Biochemist: The target is a DUF4269 domain-containing protein from Bacteroidota: MYFFDSIDYLQHGTPRQKHTFRTLSEIGIIEKLAGYSPTLAGTIPINIDIDKSDLDILCHYTNADVFYKKVFDAFSHFQDFKIVKTTVNGTETVLANFYCNDFEIEIFGQPIPVHQQNGYLHMIAEYQILVKYGEPFRKQVIALKEAGYKTEPAFAKLLGLEGDPYEALLNYRLL

The starting design is a 72-residue minibinder: MLMTVKEFTEKAKKMTPEEREKFIKELVEELEEMFDNGEITEEEFLVNLYFILNGYLPEKYEKYLKKFRERQ

The predicted pose of the binder on its target:
């Protein structure tokens, strides 16, 4: 499985990937956010999730107030809905969180194409590493995450990377 | 690997669409050579192809993938 442009691949995956597909389809999140390049990122697409793993939906907007209103109107009725305009690493961000079917869902919007957002780039780098080193490496990542590591620190530990794990992974040379 | 994720992304976003297409064509040719020479696996080839084409030239990714499968 190597396509993240749609969520259709989740139908053929693990039980949790299938549950994710049903949840996102029930919400209609891809359709409701059409025009904002909604993209599921994080650990579930690359099969390194644990029971606590959230659903991260990355979006590209051009006007923060228009996007904010779109998200509020579409999702504000979900459990524990929160939305804020903020700044992440110096970049304007609209961030919303809510719950559905025991998943915490985060909508993360920036005025940057999704394929240039850190959340996407980390997922790609991690997927490339998982493809190179295979199932034994995947099992080690999951074991560290169950022991309390966040994803990027877990990868950095296993690869022997120094410095900030979030920067180090984007600079990791596989070959 | 031809470039890190960061190197590729930062370079590609500075290019015009025409410059980017030429740049990516050269990377695809290098990936093909590495695959044909046994330097990378089919899965490694496809994930790198997905990243460089689908992120920046999604229509061409689909056409290229079809051609690749026909070669096999």
């Amino acid at each position: 499985m190597y396509f993240f442009d749609s969520i259709d691949y989740l139908q053929h995956g693990t039980p949790r990937q299938k549950h994710t597909f049903r949840t996102l389809s029930e919400i209609g999140i891809i359709e409701k956010l059409a025009g904002y390049s909604p993209t599921l990122a994080g650990t579930i697409p690359i099969n390194i999730d644990i029971d606590k793993s959230d659903l991260d939906i990355l979006c590209h907007y051009t006007n923060a107030d228009v996007f904010y209103k779109k998200v509020f109107d579409a999702f504000s009725h979900f459990q524990d809905f929160k939305i804020v305009k903020t700044t992440v690493n110096g970049t304007e961000t609209v961030l919303a969180n809510f719950y559905c079917n025991d998943f915490e869902i985060e909508i993360f919007g920036q005025p940057i194409p999704v394929h240039q957002q850190n959340g996407y780039l980390h997922m790609i780098a991690e997927y490339q590493i998982l493809v190179k080193y295979g199932e034994p490496f995947r099992k080690q990542v999951i074991a560290l995450k169950e022991a309390g590591y966040k994803t990027e620190p877990a990868f950095a530990k296993l690869l022997g990377l120094e410095g900030d794990p979030y920067e180090a992974l984007l600079n990791y040379r596989l070959l | 690997m031809l470039m890190t994720v960061k190197e590729f992304t930062e370079k590609a976003k500075k290019m015009t669409p025409e410059e980017r297409e030429k740049f990516i064509k050269e990377l695809v040719e290098e990936l093909e050579e590495m695959f044909d020479n046994g330097e990378i696996t089919e899965e490694e080839f496809l994930v790198n192809l997905y990243f460089i084409l689908n992120g920046y030239l999604p229509e061409k990714y689909e056409k290229y993938l079809k051609k690749f499968r026909e070669r096999q």

Where do they meet?

Structural biologist: All structures and binding effects here come from computation, not measurement. The binder's first helix lies against target Q116, L121, A125 and the stretch from E167 to R173. Its third helix covers target I124, Y127, Q128 and V131, and reaches the N-terminal loop around D5.

Biochemist: With that design as the template, what do M1L, E7K and V47L do?

Structural biologist: They are predicted to weaken binding greatly, leaving no reliable pose. Binder M1 only grazes the target, but E7 forms a salt bridge with target R173, and V47 rests on target Y127 and Q128. Lysine probably repels the arginine, though the three effects are inseparable.

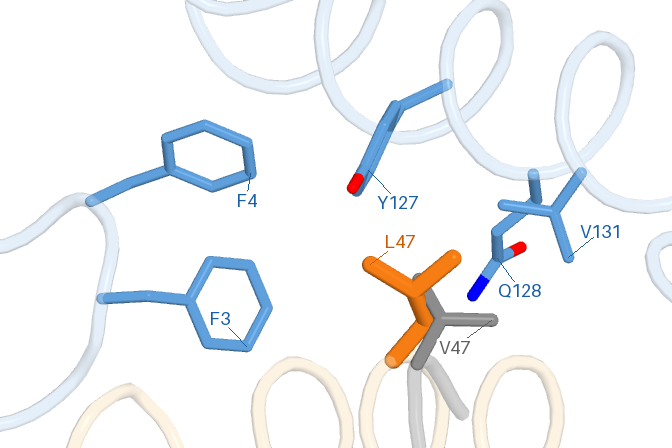
V47L near target Y127, Q128 and V131, with the old side chain gray, the new one orange and target residues blue. These views use one predicted model apiece and draw its polar contacts as dashes; only those that persist from model to model count as bonds in the text.

Biochemist: What about M1H, T9N and N54A?

Structural biologist: That step is computed to be strongly unfavorable, with no dependable placement. Asparagine may suit target L121 less than binder T9 does, and alanine cannot keep binder N54's hydrogen bond to target D5.

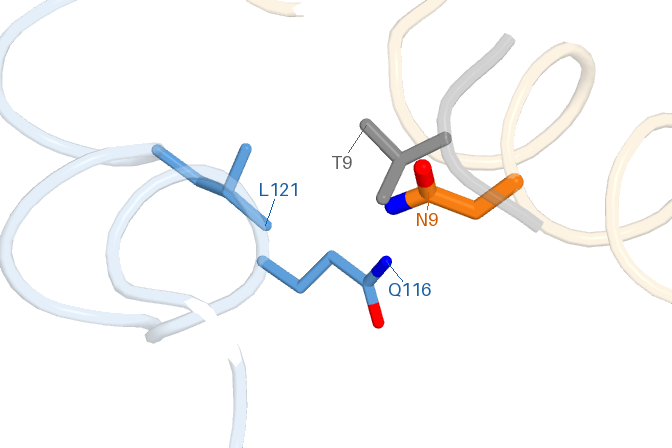
T9N beside target Q116 and L121.

Biochemist: And M1Q with K13E?

Structural biologist: The pair is predicted to weaken binding. Binder position 1 still skims target R173 and L175, and position 13 still meets target Q116. Binder T9 loses Q116 while E44 gains target K132, shifts that don't clearly explain the result.

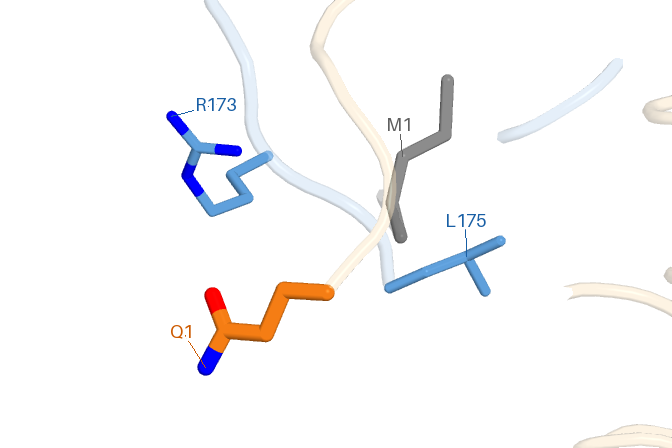
M1Q near target R173 and L175.

Biochemist: How do V47I, F51Y and R69L fare?

Structural biologist: They are computed to be very unfavorable, and the pose becomes uncertain. Binder V47 and F51 lie against the target helix bearing I124 and Y127, where an extra methyl or hydroxyl may not fit. Leucine also forfeits binder R69's hydrogen bond to target Y2.

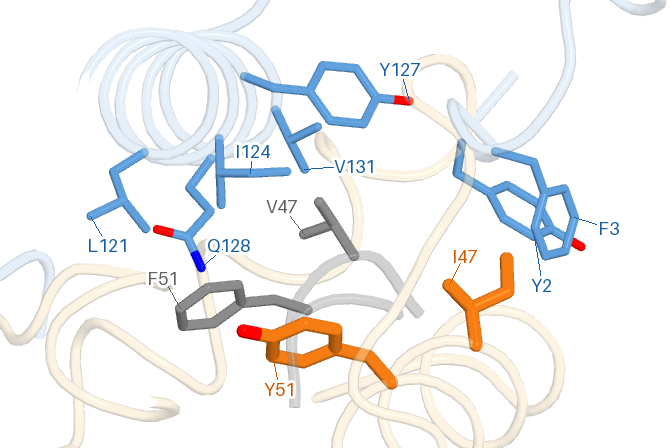
V47I and F51Y near target I124, Y127 and Q128.

Biochemist: Suppose we take K6L and V47W.

Structural biologist: Binding is predicted to weaken sharply, with no trustworthy arrangement. Leucine cannot reproduce binder K6's salt bridge to target E167, and tryptophan may crowd target Y127 and Q128. Either could be responsible.

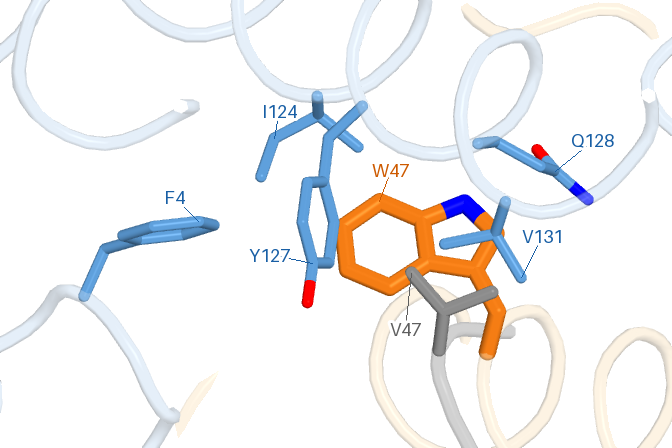
V47W beside target I124, Y127 and Q128.

Biochemist: What happens with M1V, V47D and Y50N?

Structural biologist: These are computed to be highly unfavorable, without a settled pose. Aspartate puts charge where binder V47 offers a nonpolar surface. Asparagine removes the ring of binder Y50, which contacts target Y2, F4 and I124 and hydrogen-bonds to D5. Both plausibly erode the packing.

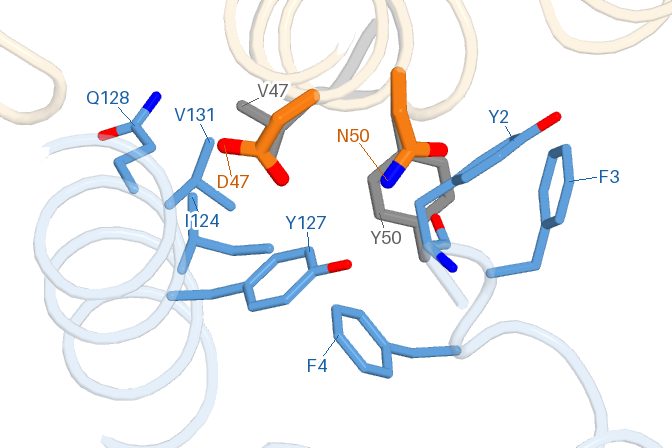
Y50N and V47D near target F4, I124 and Y127.

Biochemist: And L2A with M3E, in the binder's N-terminal loop?

Structural biologist: They are predicted to weaken binding severely, and no clear pose emerges. Both original residues merely brush the target near R173, so their contacts don't account for it.

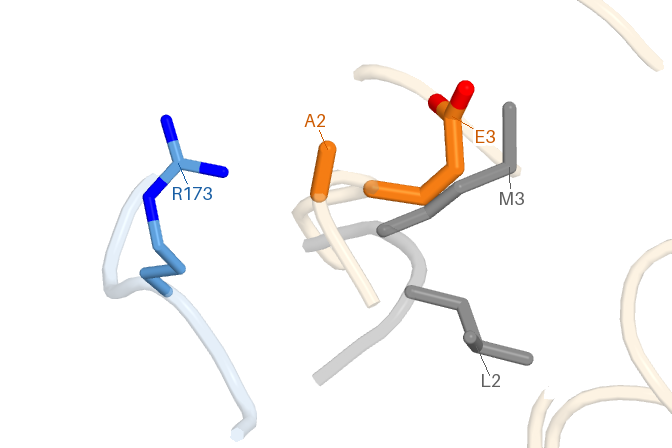
L2A and M3E near target R173.

Biochemist: What do L2F, Y56H and Y61F give?

Structural biologist: The combination is computed to be unfavorable. Binder F2 gains backbone hydrogen bonds with target R173 and L175, and lies against L175. However, binder positions 56 and 61 lose their faint contacts, and E43 leaves target V131. Local gains need not improve the whole interface.

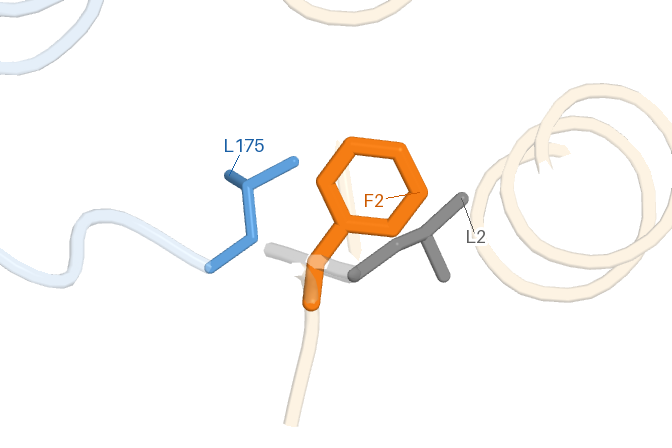
L2F beside target L175.

Biochemist: How about E7D, E43N and E44Q?

Structural biologist: A large weakening of binding is predicted, with the binder's position unresolved. Aspartate keeps binder E7's charge but may fall short of target R173. The other replacements neutralize the glutamates lying against target V131, near positive K132.

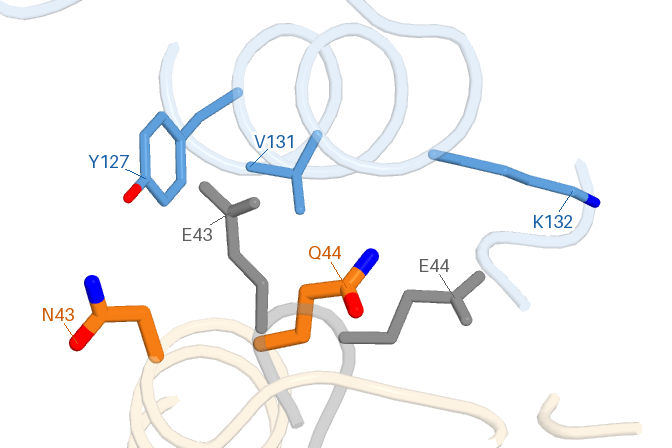
E43N and E44Q near target Y127, V131 and K132.

Biochemist: Then M3D and R69I?

Structural biologist: That pair is computed to be strongly unfavorable, again without a reliable pose. Binder M3 hardly touches target R173, while isoleucine cannot make binder R69's hydrogen bond to target Y2. Losing that bond may matter, but neither replacement is tested alone.

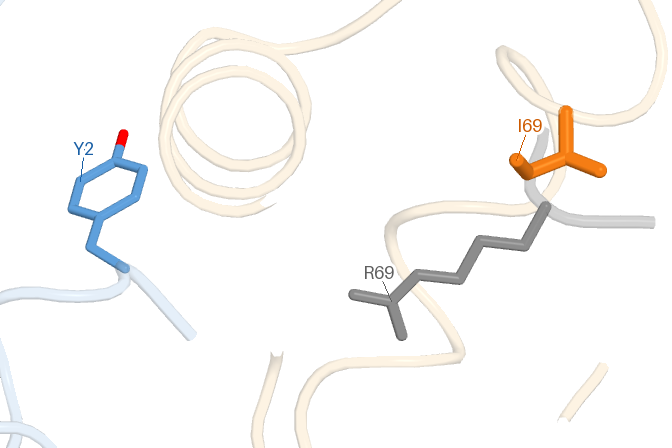
R69I near target Y2.

Biochemist: What comes of N48D, N54Y and L65K?

Structural biologist: They are predicted to strengthen binding, and this design becomes the template. Binder D48 keeps the hydrogen bond to target Q128. Binder Y54 trades a hydrogen bond with target D5 for packing against it, and K65, formerly a peripheral leucine, forms a salt bridge with D5. That pairing may outweigh binder E62's new proximity to the same negative charge, though the credit belongs to the set.

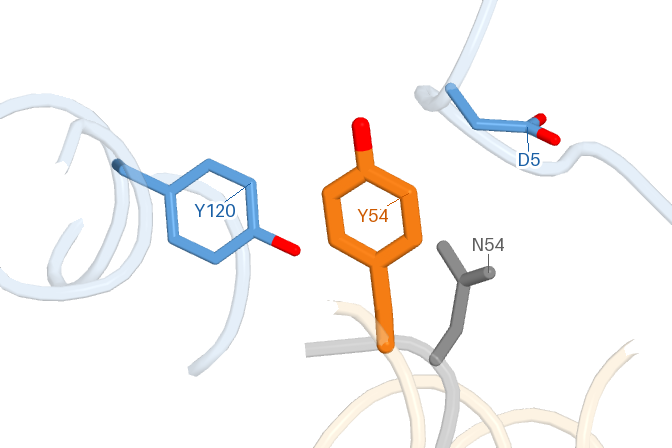
N54Y beside target D5 and Y120.

Biochemist: On that template, what do Y54K and F68Y do?

Structural biologist: Binding is predicted to stay about the same, so the template stands. Binder K54 lies against target D5 much as tyrosine does, suggesting a ring is not essential there. Binder position 68 loses only a glancing contact with target F3.

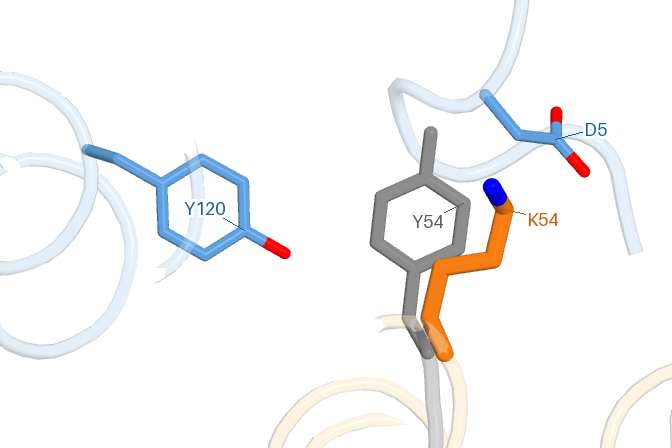
Y54K beside target D5 and Y120.

Biochemist: And T4S alone?

Structural biologist: It is computed to be favorable and is carried forward. Binder T4 rests on target N171, Y172 and R173; serine keeps N171 and hydrogen-bonds to the backbone of target L170. Binder V5 also gains L170. Dropping the methyl probably lets the hydroxyl settle closer to the target chain.

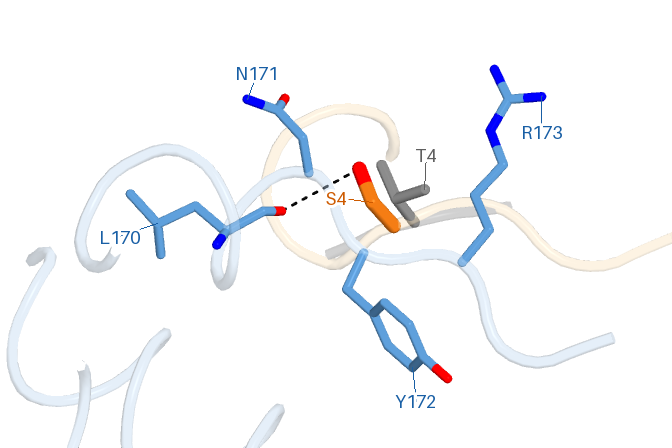
T4S among target L170, N171, Y172 and R173.

Biochemist: What about L46I?

Structural biologist: That replacement is predicted to weaken binding greatly. Binder L46 contacts target M1, whereas isoleucine has no lasting target contact. Although binder K65 picks up target M1, V47 loses it, and Y54 and Y56 lose target D5 and H115. Branching nearer the backbone may unsettle the packing of this helix.

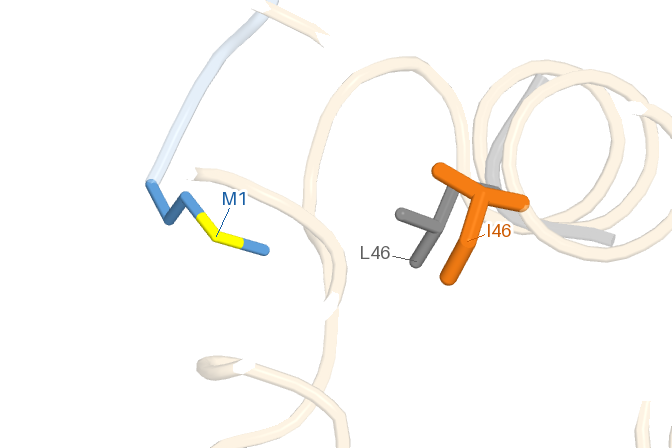
L46I near target M1.

Biochemist: How does S4T with V5I turn out?

Structural biologist: It is computed to be unfavorable. Restoring threonine removes the hydrogen bond to target L170, consistent with the earlier step. Binder I5 keeps target L121 and A125 but exchanges L170 for I124, and binder T9 loses target Q116 and L121. Isoleucine's own share is unclear.

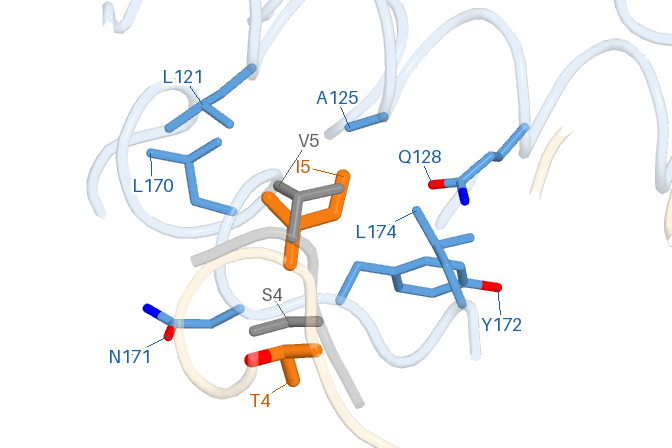
V5I and S4T near target L121, A125, L170 and N171.

Biochemist: And M3F, F51Y and K65E?

Structural biologist: Binding is predicted to weaken substantially, and the binder adopts a different pose. Binder position 51 moves from target L121 and I124 to Y2, while positions 3 and 65 lose touch with the target. Glutamate cannot keep the salt bridge to target D5 and probably repels it.

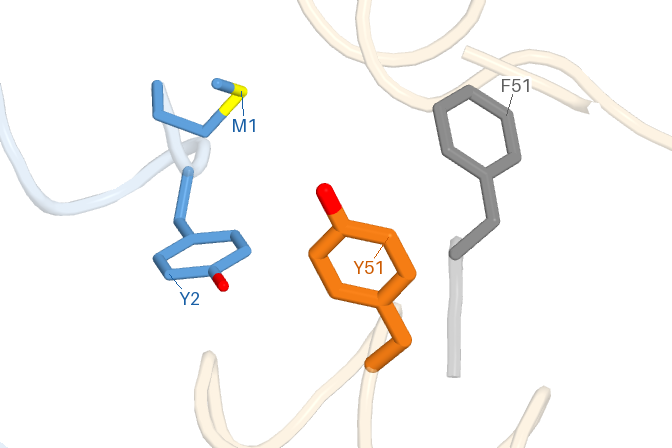
F51Y near target M1 and Y2.

Biochemist: What do K63E and F68Y do?

Structural biologist: Together they are predicted to strengthen binding and join the template. Neither position steadily contacts the target, before or after, so any effect is presumably indirect. Binder Y54 gains target H115 and Y56 hydrogen-bonds to target Q116, while Y50 loses target F4, Y120 and I124. These shifts don't establish which replacement helps.

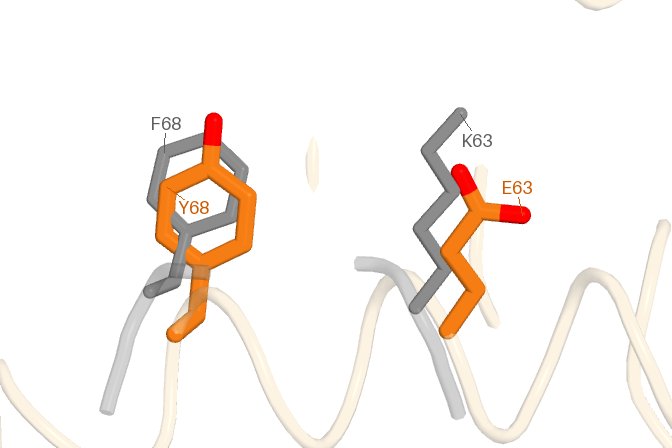
F68Y and K63E, with no target residue close enough to draw.

Biochemist: Which design comes out best overall?

Structural biologist: This one, carrying T4S, N48D, N54Y, K63E, L65K and F68Y. It has a confidently modelled interface and is predicted to bind far more strongly than the start: MLMSVKEFTEKAKKMTPEEREKFIKELVEELEEMFDNGEITEEEFLVDLYFILYGYLPEKYEEYKKKYRERQ

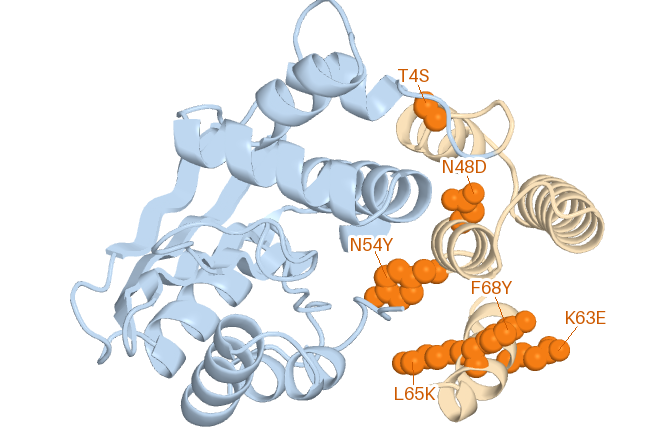
The final complex, with the target pale blue, the binder pale orange and side chains that differ from the start as orange spheres.

Biochemist: So what does this target want from a binder?

Structural biologist: The predictions favor a nonpolar center: binder V5 against target L121 and A125, V47 against Y127 and V131, F51 against L121 and I124, and L46 and Y50 against the target's N-terminus.

Around it they favor complementary charges, with binder K6 facing target E167, E7 facing R173, E44 facing K132 and K65 facing D5. Serine suits binder position 4, bonding to target L170's backbone, while binder D48 and Y56 hydrogen-bond to target Q128 and Q116. Binder position 54 appears to accept tyrosine or lysine, and the binder's first residues pair through their backbone with target L175.

The clearest things to avoid are isoleucine at binder position 46 and threonine at 4. The predictions also disfavor reversing the charges at 7 or 65, replacing V47 or R69, putting tyrosine at 51 and altering the binder's first three residues, although that evidence comes only from combined replacements.